# Designing a minibinder for a GIY-YIG nuclease family protein

The target is a GIY-YIG nuclease family protein from Actinomycetes.

Target sequence: MADLRNRLVIEWRSPRTWRMNATTAARYPVVGIADAEPIPFPGFDRLVLGHAQLQAVMREHRYASWRTALSSVIGIYLITDTSDGRHYVGKADGEESIRQRWNAYATNGHGGNVELRGLDPSSFRFSLLRVFDPATPTRDIDAAESHFKDALDSRRHGLNRN

Starting binder sequence: GYLIAGPPKSDKDRVKTLERWIREEKEDLARMEEEGDDELDIDLVRMLIIVYKDMLQEAKERLAQ

This is the structural model for those sequences.
């Protein structure tokens, strides 16, 4: 049972609108929203979103369950710049849910993070390191964030730095 | 975050780099689980593997075009 749920979150595909062909469209009312079926939320532990996918999650009706799930938690997230593999740790603490925090990134690409300004958000991947109940004290969120930052700083992959 | 070298010069090089990173992180994860390392450290390494596999799949798809 748990294995199947974990396997369901491994592969995320870009949201895509589909279109009725011209022949079919003549017989139906035009309902752009109705051409996308609801997508169930895959869970927090294997979620990986590109920036365009994040924008779709924040805007499109078919992702409503995703917004509900992401609104229900705070936590520590990871942004990976896939152009060079750099990672950035961030948090949503008791002032905003993960959904609210990630909506800032969907809106402007960098979410107000000065270290991400000037980077191409089309290369970003958004994922969750740990989610918490919104009632979790801020000091516990801060401690988890600091822990993940330190853990990332200690890991190197022996890369060519040229 | 940690620094890595600038962007790979080709998708072929990116695939090689990501395959190495995934292998190294899996070896680390196995050791960490056997030794009972901190759960947050284990969570980080698990997520890094997931992200690197996503990047690897994307690079392979670009090479197949």
């Amino acid at each position: 049972m748990a294995d199947l749920r974990n396997r369901l979150v491994i592969e995320w595909r870009s949201p895509r609108t589909w279109r009725m062909n011209a022949t079919t469209a003549a017989r139906y009312p035009v309902v752009g929203i109705a051409d996308a079926e609801p997508i169930p939320f895959p869970g927090f532990d294997r979620l990986v979103l590109g920036h365009a996918q994040l924008q779709a999650v924040m805007r499109e009706h078919r992702y409503a369950s995703w917004r509900t799930a992401l609104s229900s938690v705070i936590g520590i997230y990871l942004i990976t710049d896939t152009s060079d593999g750099r990672h950035y740790v961030g948090k949503a603490d008791g002032e905003e849910s993960i959904r609210q925090r990630w909506n800032a990134y969907a809106t402007n690409g960098h979410g107000g993070n000065v270290e991400l300004r000037g980077l191409d958000p089309s290369s970003f991947r958004f994922s969750l390191l740990r989610v918490f109940d919104p009632a979790t004290p801020t000091r516990d969120i801060d401690a988890a964030e600091s822990h993940f930052k330190d853990a990332l700083d200690s890991r190197r992959h022996g890369l060519n730095r040229n | 975050g940690y620094l890595i070298a600038g962007p790979p010069k080709s998708d072929k090089d990116r695939v090689k780099t990501l395959e190495r990173w995934i292998r190294e992180e899996k070896e680390d994860l196995a050791r960490m689980e056997e030794e009972g390392d901190d759960e947050l450290d284990i969570d980080l390494v698990r997520m890094l593997i997931i992200v690197y596999k996503d990047m690897l799949q994307e690079a392979k798809e670009r090479l197949a075009q």

All structures and binding effects here are computed rather than measured, and may be mistaken.

## Step 1

Q: Is the P7->L variant predicted to hold on to the target more tightly?

A: Seemingly not; its modelled grip loosens greatly. Binder P7 sits in the N-terminal loop and grazes target S83 and D84, whereas the leucine variant cannot be placed reliably. Proline restricts the backbone, so it may matter more for loop shape than for contact.

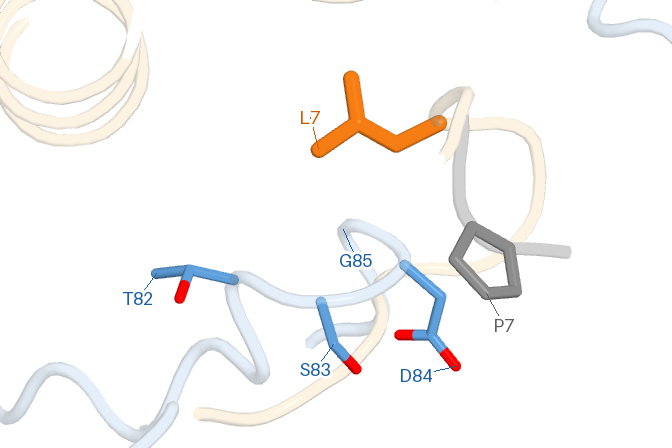
P7->L overlaid on the parent's pose, with the old side chain gray, the new one orange, and target T82, S83, D84 and G85 blue. Dashes in these pictures mark polar contacts in a single prediction; the discussion ignores those that don't recur across predictions.

## Step 2

Q: Does L40->D reduce predicted binding to the target?

A: Yes, sharply. L40, in the binder's second helix, rests against target A144, H147 and F148. Aspartate still touches H147 and F148 and forms a salt bridge with target R130, but that apparently cannot replace a larger nonpolar side chain beside these rings.

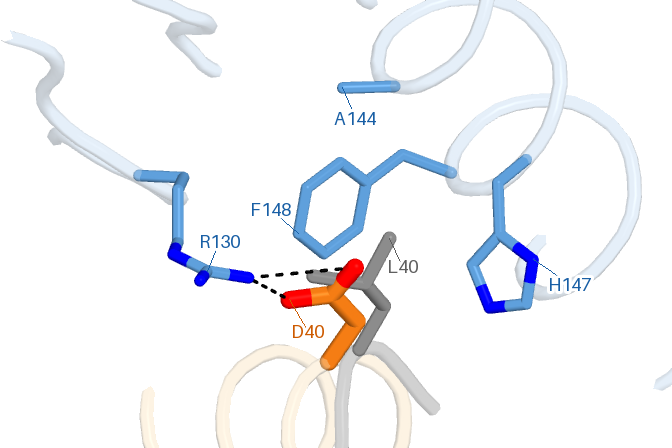
L40->D beside target R130, A144, H147 and F148.

## Step 3

Q: Is M55->R expected to make the binder stickier toward the target?

A: No, it is expected to be far less sticky. M55, in the binder's second helix, lies against target T82, and with arginine no dependable pose emerges. A charged group may be poorly tolerated where methionine offers flexible, nonpolar packing.

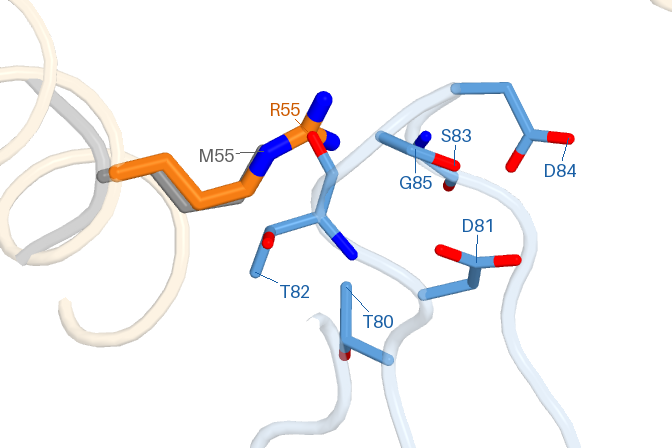
M55->R overlaid on the parent's pose, near target T80 through G85.

## Step 4

Q: Is the A5->I variant predicted to bind the target worse?

A: Yes, much worse. Binder loop residue A5 only brushes target D84, and the isoleucine variant has no convincing placement. So light a contact explains little, though branching next to the backbone may restrict the loop.

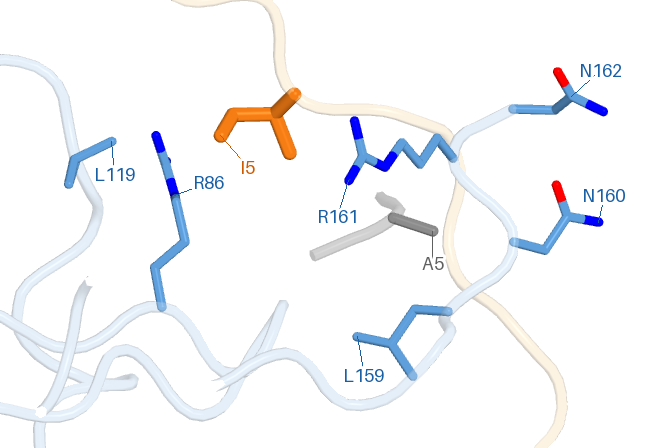
A5->I overlaid on the parent's pose, near target R86, L119 and L159 through N162.

## Step 5

Q: Pick the word for the L3->E variant's predicted binding: stronger or weaker?

A: Stronger, and this variant becomes the parent sequence. Binder loop residue L3 makes glancing contact with target R86 and R156, while glutamate has no lasting partner. The contacts do not explain the gain; perhaps a negative charge suits an exposed position near arginines.

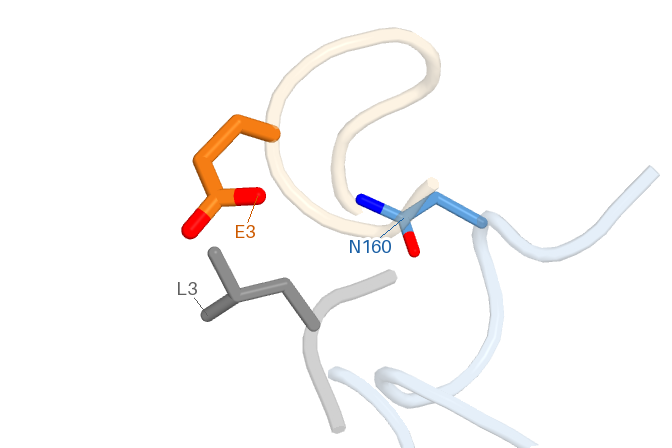
L3->E near target N160, with the old binder overlaid on the new pose.

## Step 6

Q: Does the E24->M variant hold on more tightly in the prediction?

A: Seemingly not; its grip loosens markedly. E24, in the binder's first helix, has no stable target contact in this parent, yet methionine leaves the pose uncertain. No lost contact accounts for this result.

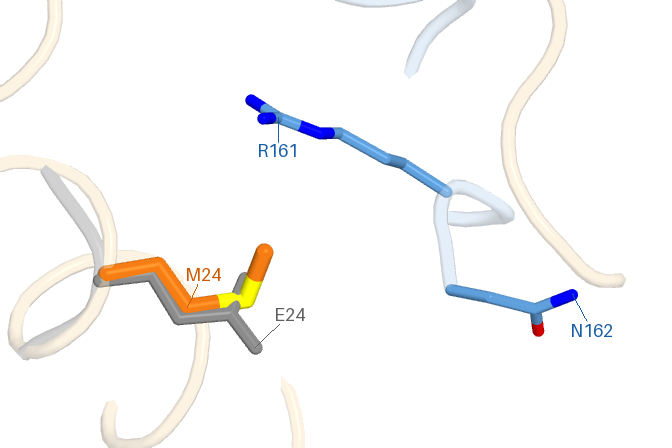
E24->M overlaid on the parent's pose, near target R161 and N162.

## Step 7

Q: Does A5->L reduce computed binding to the target?

A: No, it increases it, and the parent sequence now carries L3->E + A5->L. Binder A5 has no persistent contact beforehand, whereas L5 packs against target D84 and shares a backbone hydrogen bond with it. The pose shifts, and binder G1 gains backbone hydrogen bonds with target L152, D153 and R155.

Leucine branches farther from the backbone than isoleucine, which may let the loop settle along the target. However, step 4 uses a different parent, so the comparison does not isolate shape.

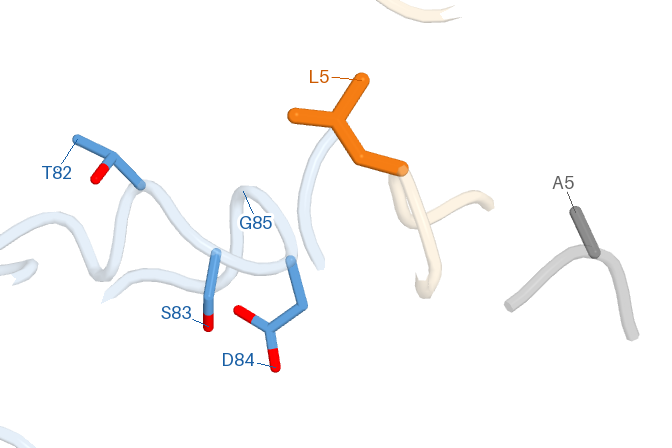
A5->L near target T82 through G85, with the old binder overlaid on the new pose.

## Step 8

Q: Is E3->L likely to make the modelled binder stickier?

A: No, likely far less sticky. In the current parent, binder E3 pairs its backbone with target R156 and G158. Restoring leucine leaves no trustworthy pose. Since those bonds use the main chain, glutamate probably helps indirectly, by favoring this loop arrangement.

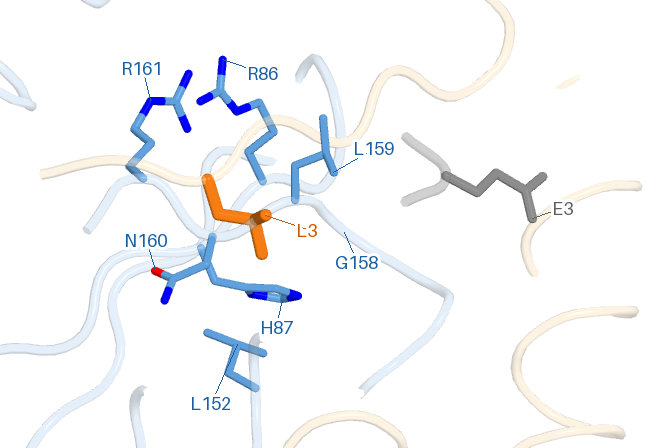
E3->L overlaid on the parent's pose, near target R86, H87, L152 and G158 through R161.

## Step 9

Q: Is the L40->F variant expected to bind the target worse?

A: Yes, far worse. Binder L40 nestles against target H147 and F148, but phenylalanine keeps no consistent contact. The binder moves and loses its G1 backbone bonds to the target. The ring may be too bulky for this spot despite being nonpolar.

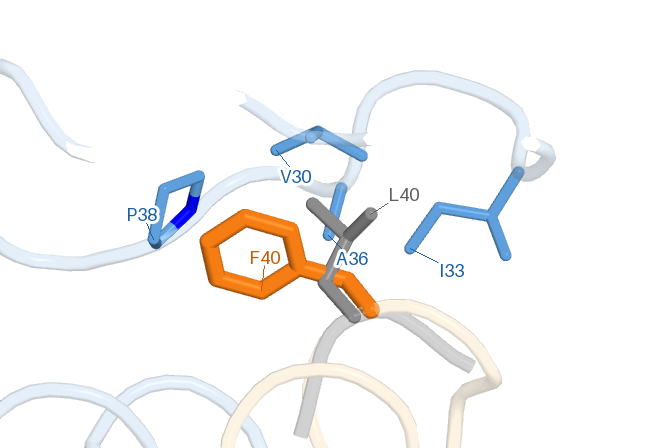
L40->F near target V30, I33, A36 and P38, with the old binder overlaid on the new pose.

## Step 10

Q: Which word fits the L40->E variant's computed binding: stronger or weaker?

A: Weaker, by a wide margin. Like leucine, glutamate touches target H147 and F148, and it adds a salt bridge to target R130, but binder G1 loses its backbone bonds. As with aspartate, a charge pair seems a poor trade for leucine's fit.

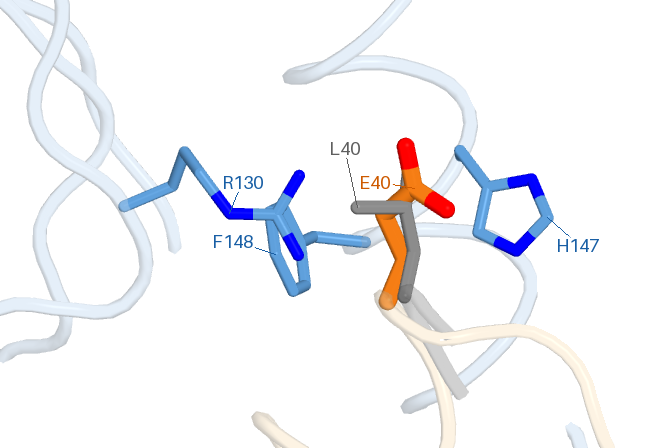
L40->E beside target R130, H147 and F148.

## Step 11

Q: Is the E58->Q variant predicted to grip the target more tightly?

A: Seemingly not; its hold loosens greatly. E58, late in the binder's second helix, forms a salt bridge with target R125, which glutamine merely grazes. The pose shifts and binder G1 loses its backbone bonds. Glutamine is similar in size but neutral, suggesting that the charge matters.

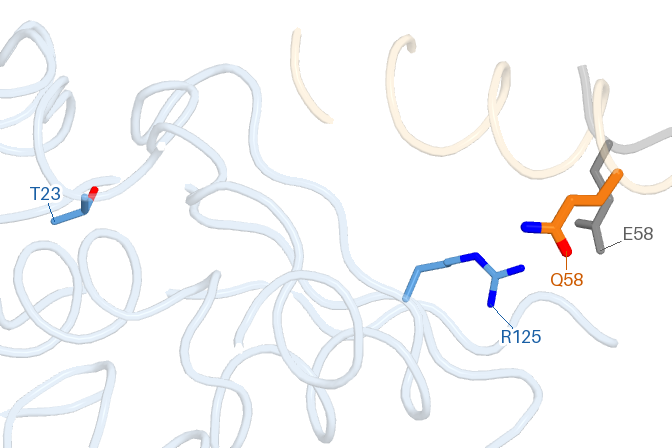
E58->Q with target T23 and R125.

## Step 12

Q: Does E24->D reduce modelled binding to the target?

A: Yes, severely. In this parent, binder E24 lies against target H157 and hydrogen-bonds to it. The aspartate variant cannot be positioned with confidence. It keeps the charge, so shorter reach or a lower tendency to form helices may be responsible.

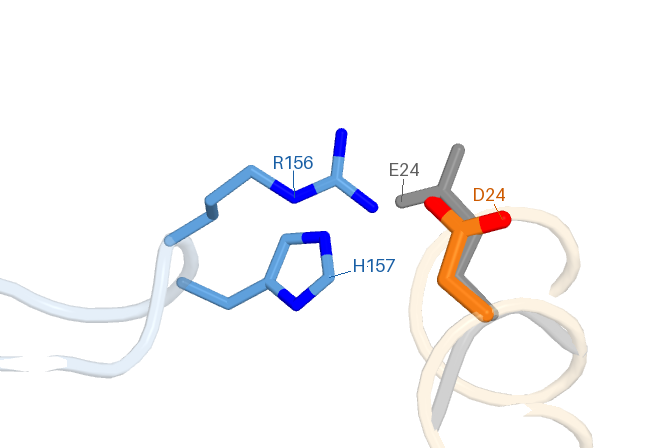
E24->D overlaid on the parent's pose, near target R156 and H157.

## Step 13

Q: Is E58->K expected to make the binder stickier?

A: No, likely much less sticky. The salt bridge to target R125 disappears and lysine finds no steady partner. The pose changes, breaking backbone bonds from binder G1 to target L152 and from binder Y2 and E3 to target R156. Together with glutamine, this suggests that R125 favors a negative neighbor.

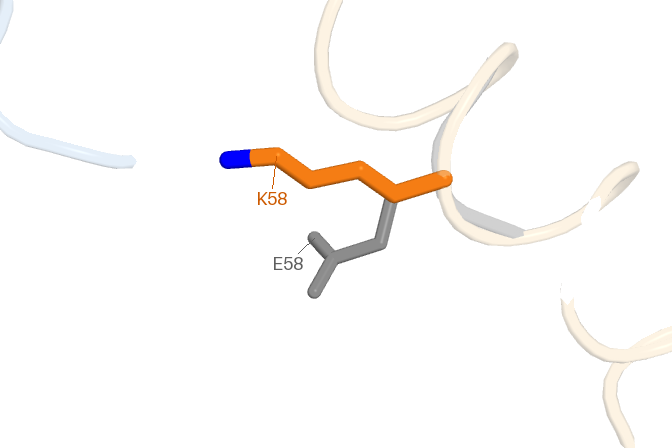
E58->K with the old binder overlaid on the new pose and no target residue close enough to draw.

## Step 14

Q: Is the Y52->L variant going to bind worse in the prediction?

A: Yes, much worse. Y52, in the binder's second helix, both presses against target H87 and hydrogen-bonds to it. Leucine yields no reliable pose. It removes the ring and the hydroxyl together, so either loss could matter.

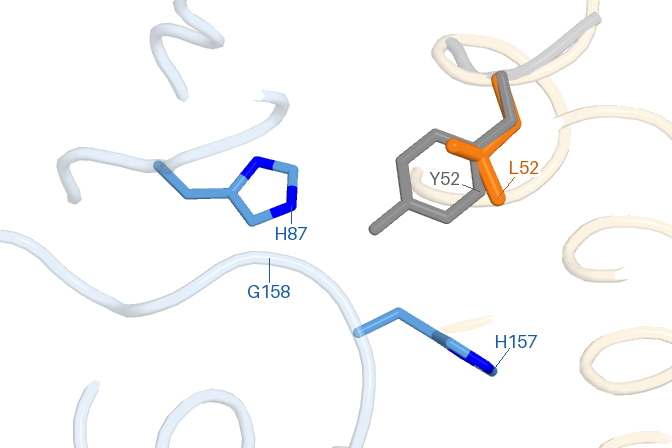
Y52->L overlaid on the parent's pose, near target H87, H157 and G158.

## Step 15

Q: Pick the word for the L44->R variant's expected binding: stronger or weaker?

A: Far weaker. L44, in the binder's second helix, sits in a nonpolar patch formed by target L129, F148, A151 and L152. With arginine, no credible placement appears, probably because burying a long, charged side chain there is costly.

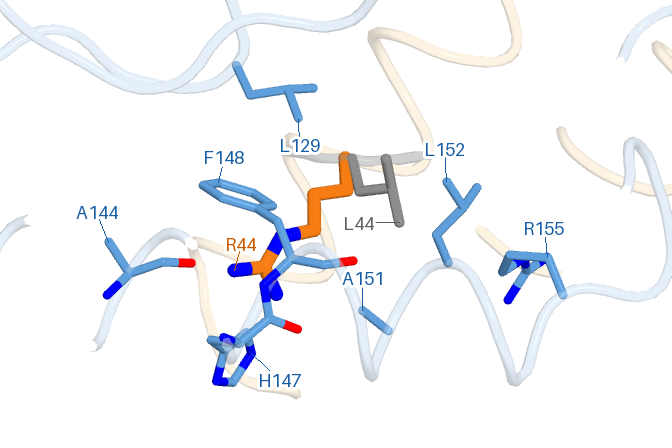
L44->R overlaid on the parent's pose, among target residues including L129, F148, A151 and L152.

## Step 16

Q: Does the modelled G1->W variant hold on more tightly?

A: Seemingly not; its grip slackens sharply. At the binder's N-terminus, G1 makes backbone bonds with target L152, D153 and R155, whereas tryptophan leans on target R156. Binder L40 gains contact with target R130, but binder Y2 and E3 lose backbone bonds to target R156 and G158, respectively, and binder I4 leaves target R86. The large ring may pry the loop away.

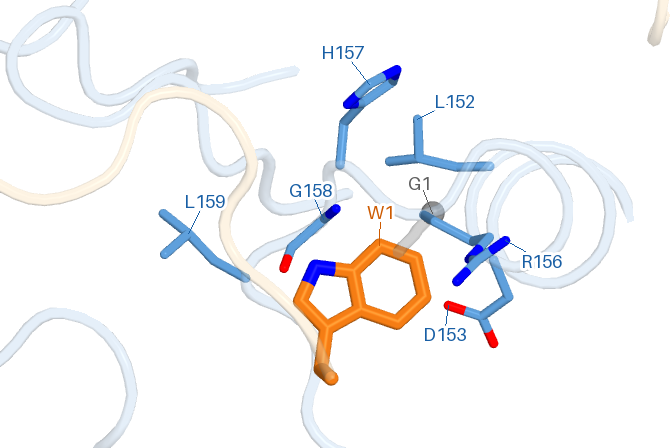
G1->W near target L152, D153 and R156 through L159, with the old binder overlaid on the new pose.

## Step 17

Q: Does L40->I reduce predicted binding?

A: Yes, greatly. Isoleucine keeps leucine's contacts with target H147 and F148, and binder D38 gains contact with that histidine, but binder G1 loses its backbone bonds. The local contacts do not explain so large a drop; different branching may subtly change how the helix sits.

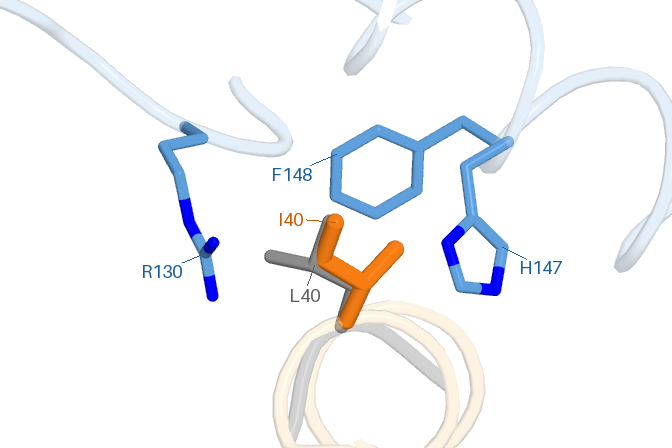
L40->I beside target R130, H147 and F148.

## Step 18

Q: Is E3->D likely to make the binder stickier in the prediction?

A: No, likely far less sticky. Binder E3 pairs backbone to backbone with target R156 and G158. Aspartate hydrogen-bonds to the R156 backbone and rests against target R156 and N160, while the pose shifts and binder G1 loses its bonds. Negative charge alone seems insufficient, and the shorter side chain may draw the loop into another arrangement.

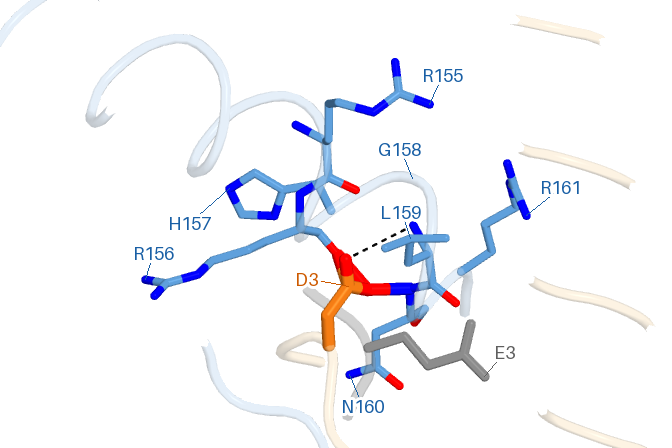
E3->D beside target R155 through R161.

## Step 19

Q: Is the G1->Q variant expected to bind the target worse?

A: No, about equally, and the parent sequence stays as it is. Glutamine gives up glycine's backbone bonds with target L152, D153 and R155 and only skims target R156. Those bonds therefore seem dispensable, and their loss alone is unlikely to explain the earlier drops.

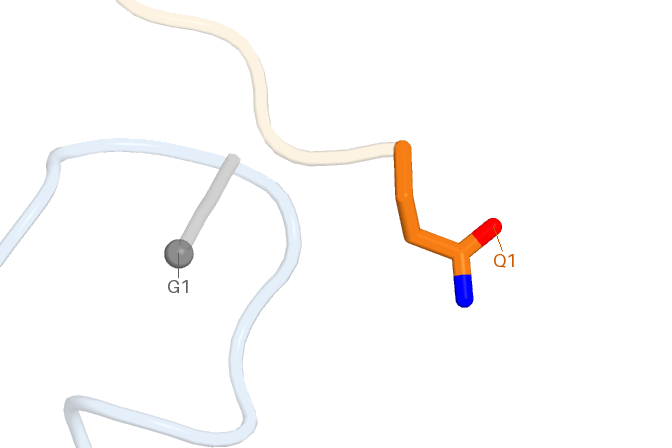
G1->Q with the old binder overlaid on the new pose and no target residue close enough to draw.

## What this target wants from a binder

The best design carries L3->E + A5->L. It is predicted to bind far better than the start, with a confidently modelled interface.

Final sequence: GYEILGPPKSDKDRVKTLERWIREEKEDLARMEEEGDDELDIDLVRMLIIVYKDMLQEAKERLAQ

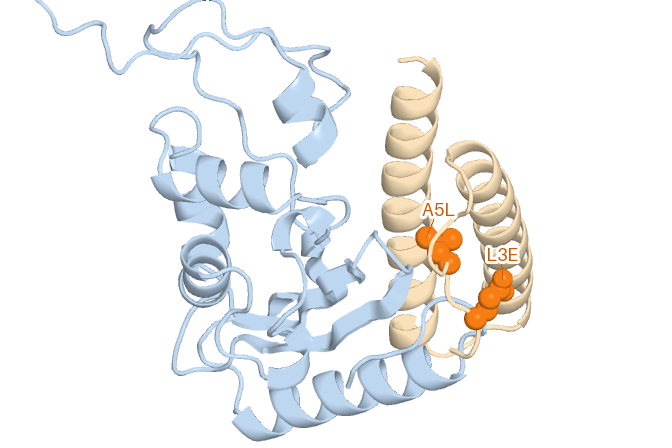
The final complex, with the target pale blue, the binder pale orange, and the side chains from L3->E + A5->L as orange spheres.

The predictions favor a closely fitted, largely nonpolar face on the binder's second helix: leucine at 40 against target H147 and F148, leucine at 44 in the patch around target L129 and L152, tyrosine at 52 against target H87, and methionine at 55 against target T82.

Around that face, they favor glutamate at binder position 58 for target R125 and at 24 for target H157. Other modelled salt bridges, untested by swaps, join binder E25 and D28 to target R155, binder E39 and D43 to target R130, and binder D54 to target R125.

In the binder's N-terminal loop, they favor glutamate at 3 and leucine at 5, both bonding to the target through the backbone, along with proline at 7. Position 1 accepts glycine or glutamine.

The predictions disfavor charge at binder positions 40, 44 and 55, large rings at 1 and 40, shorter acids at 3 and 24, and loss of the negative charge at 58. Even isoleucine for leucine at 40 fares poorly, so side-chain shape appears to matter alongside chemical class.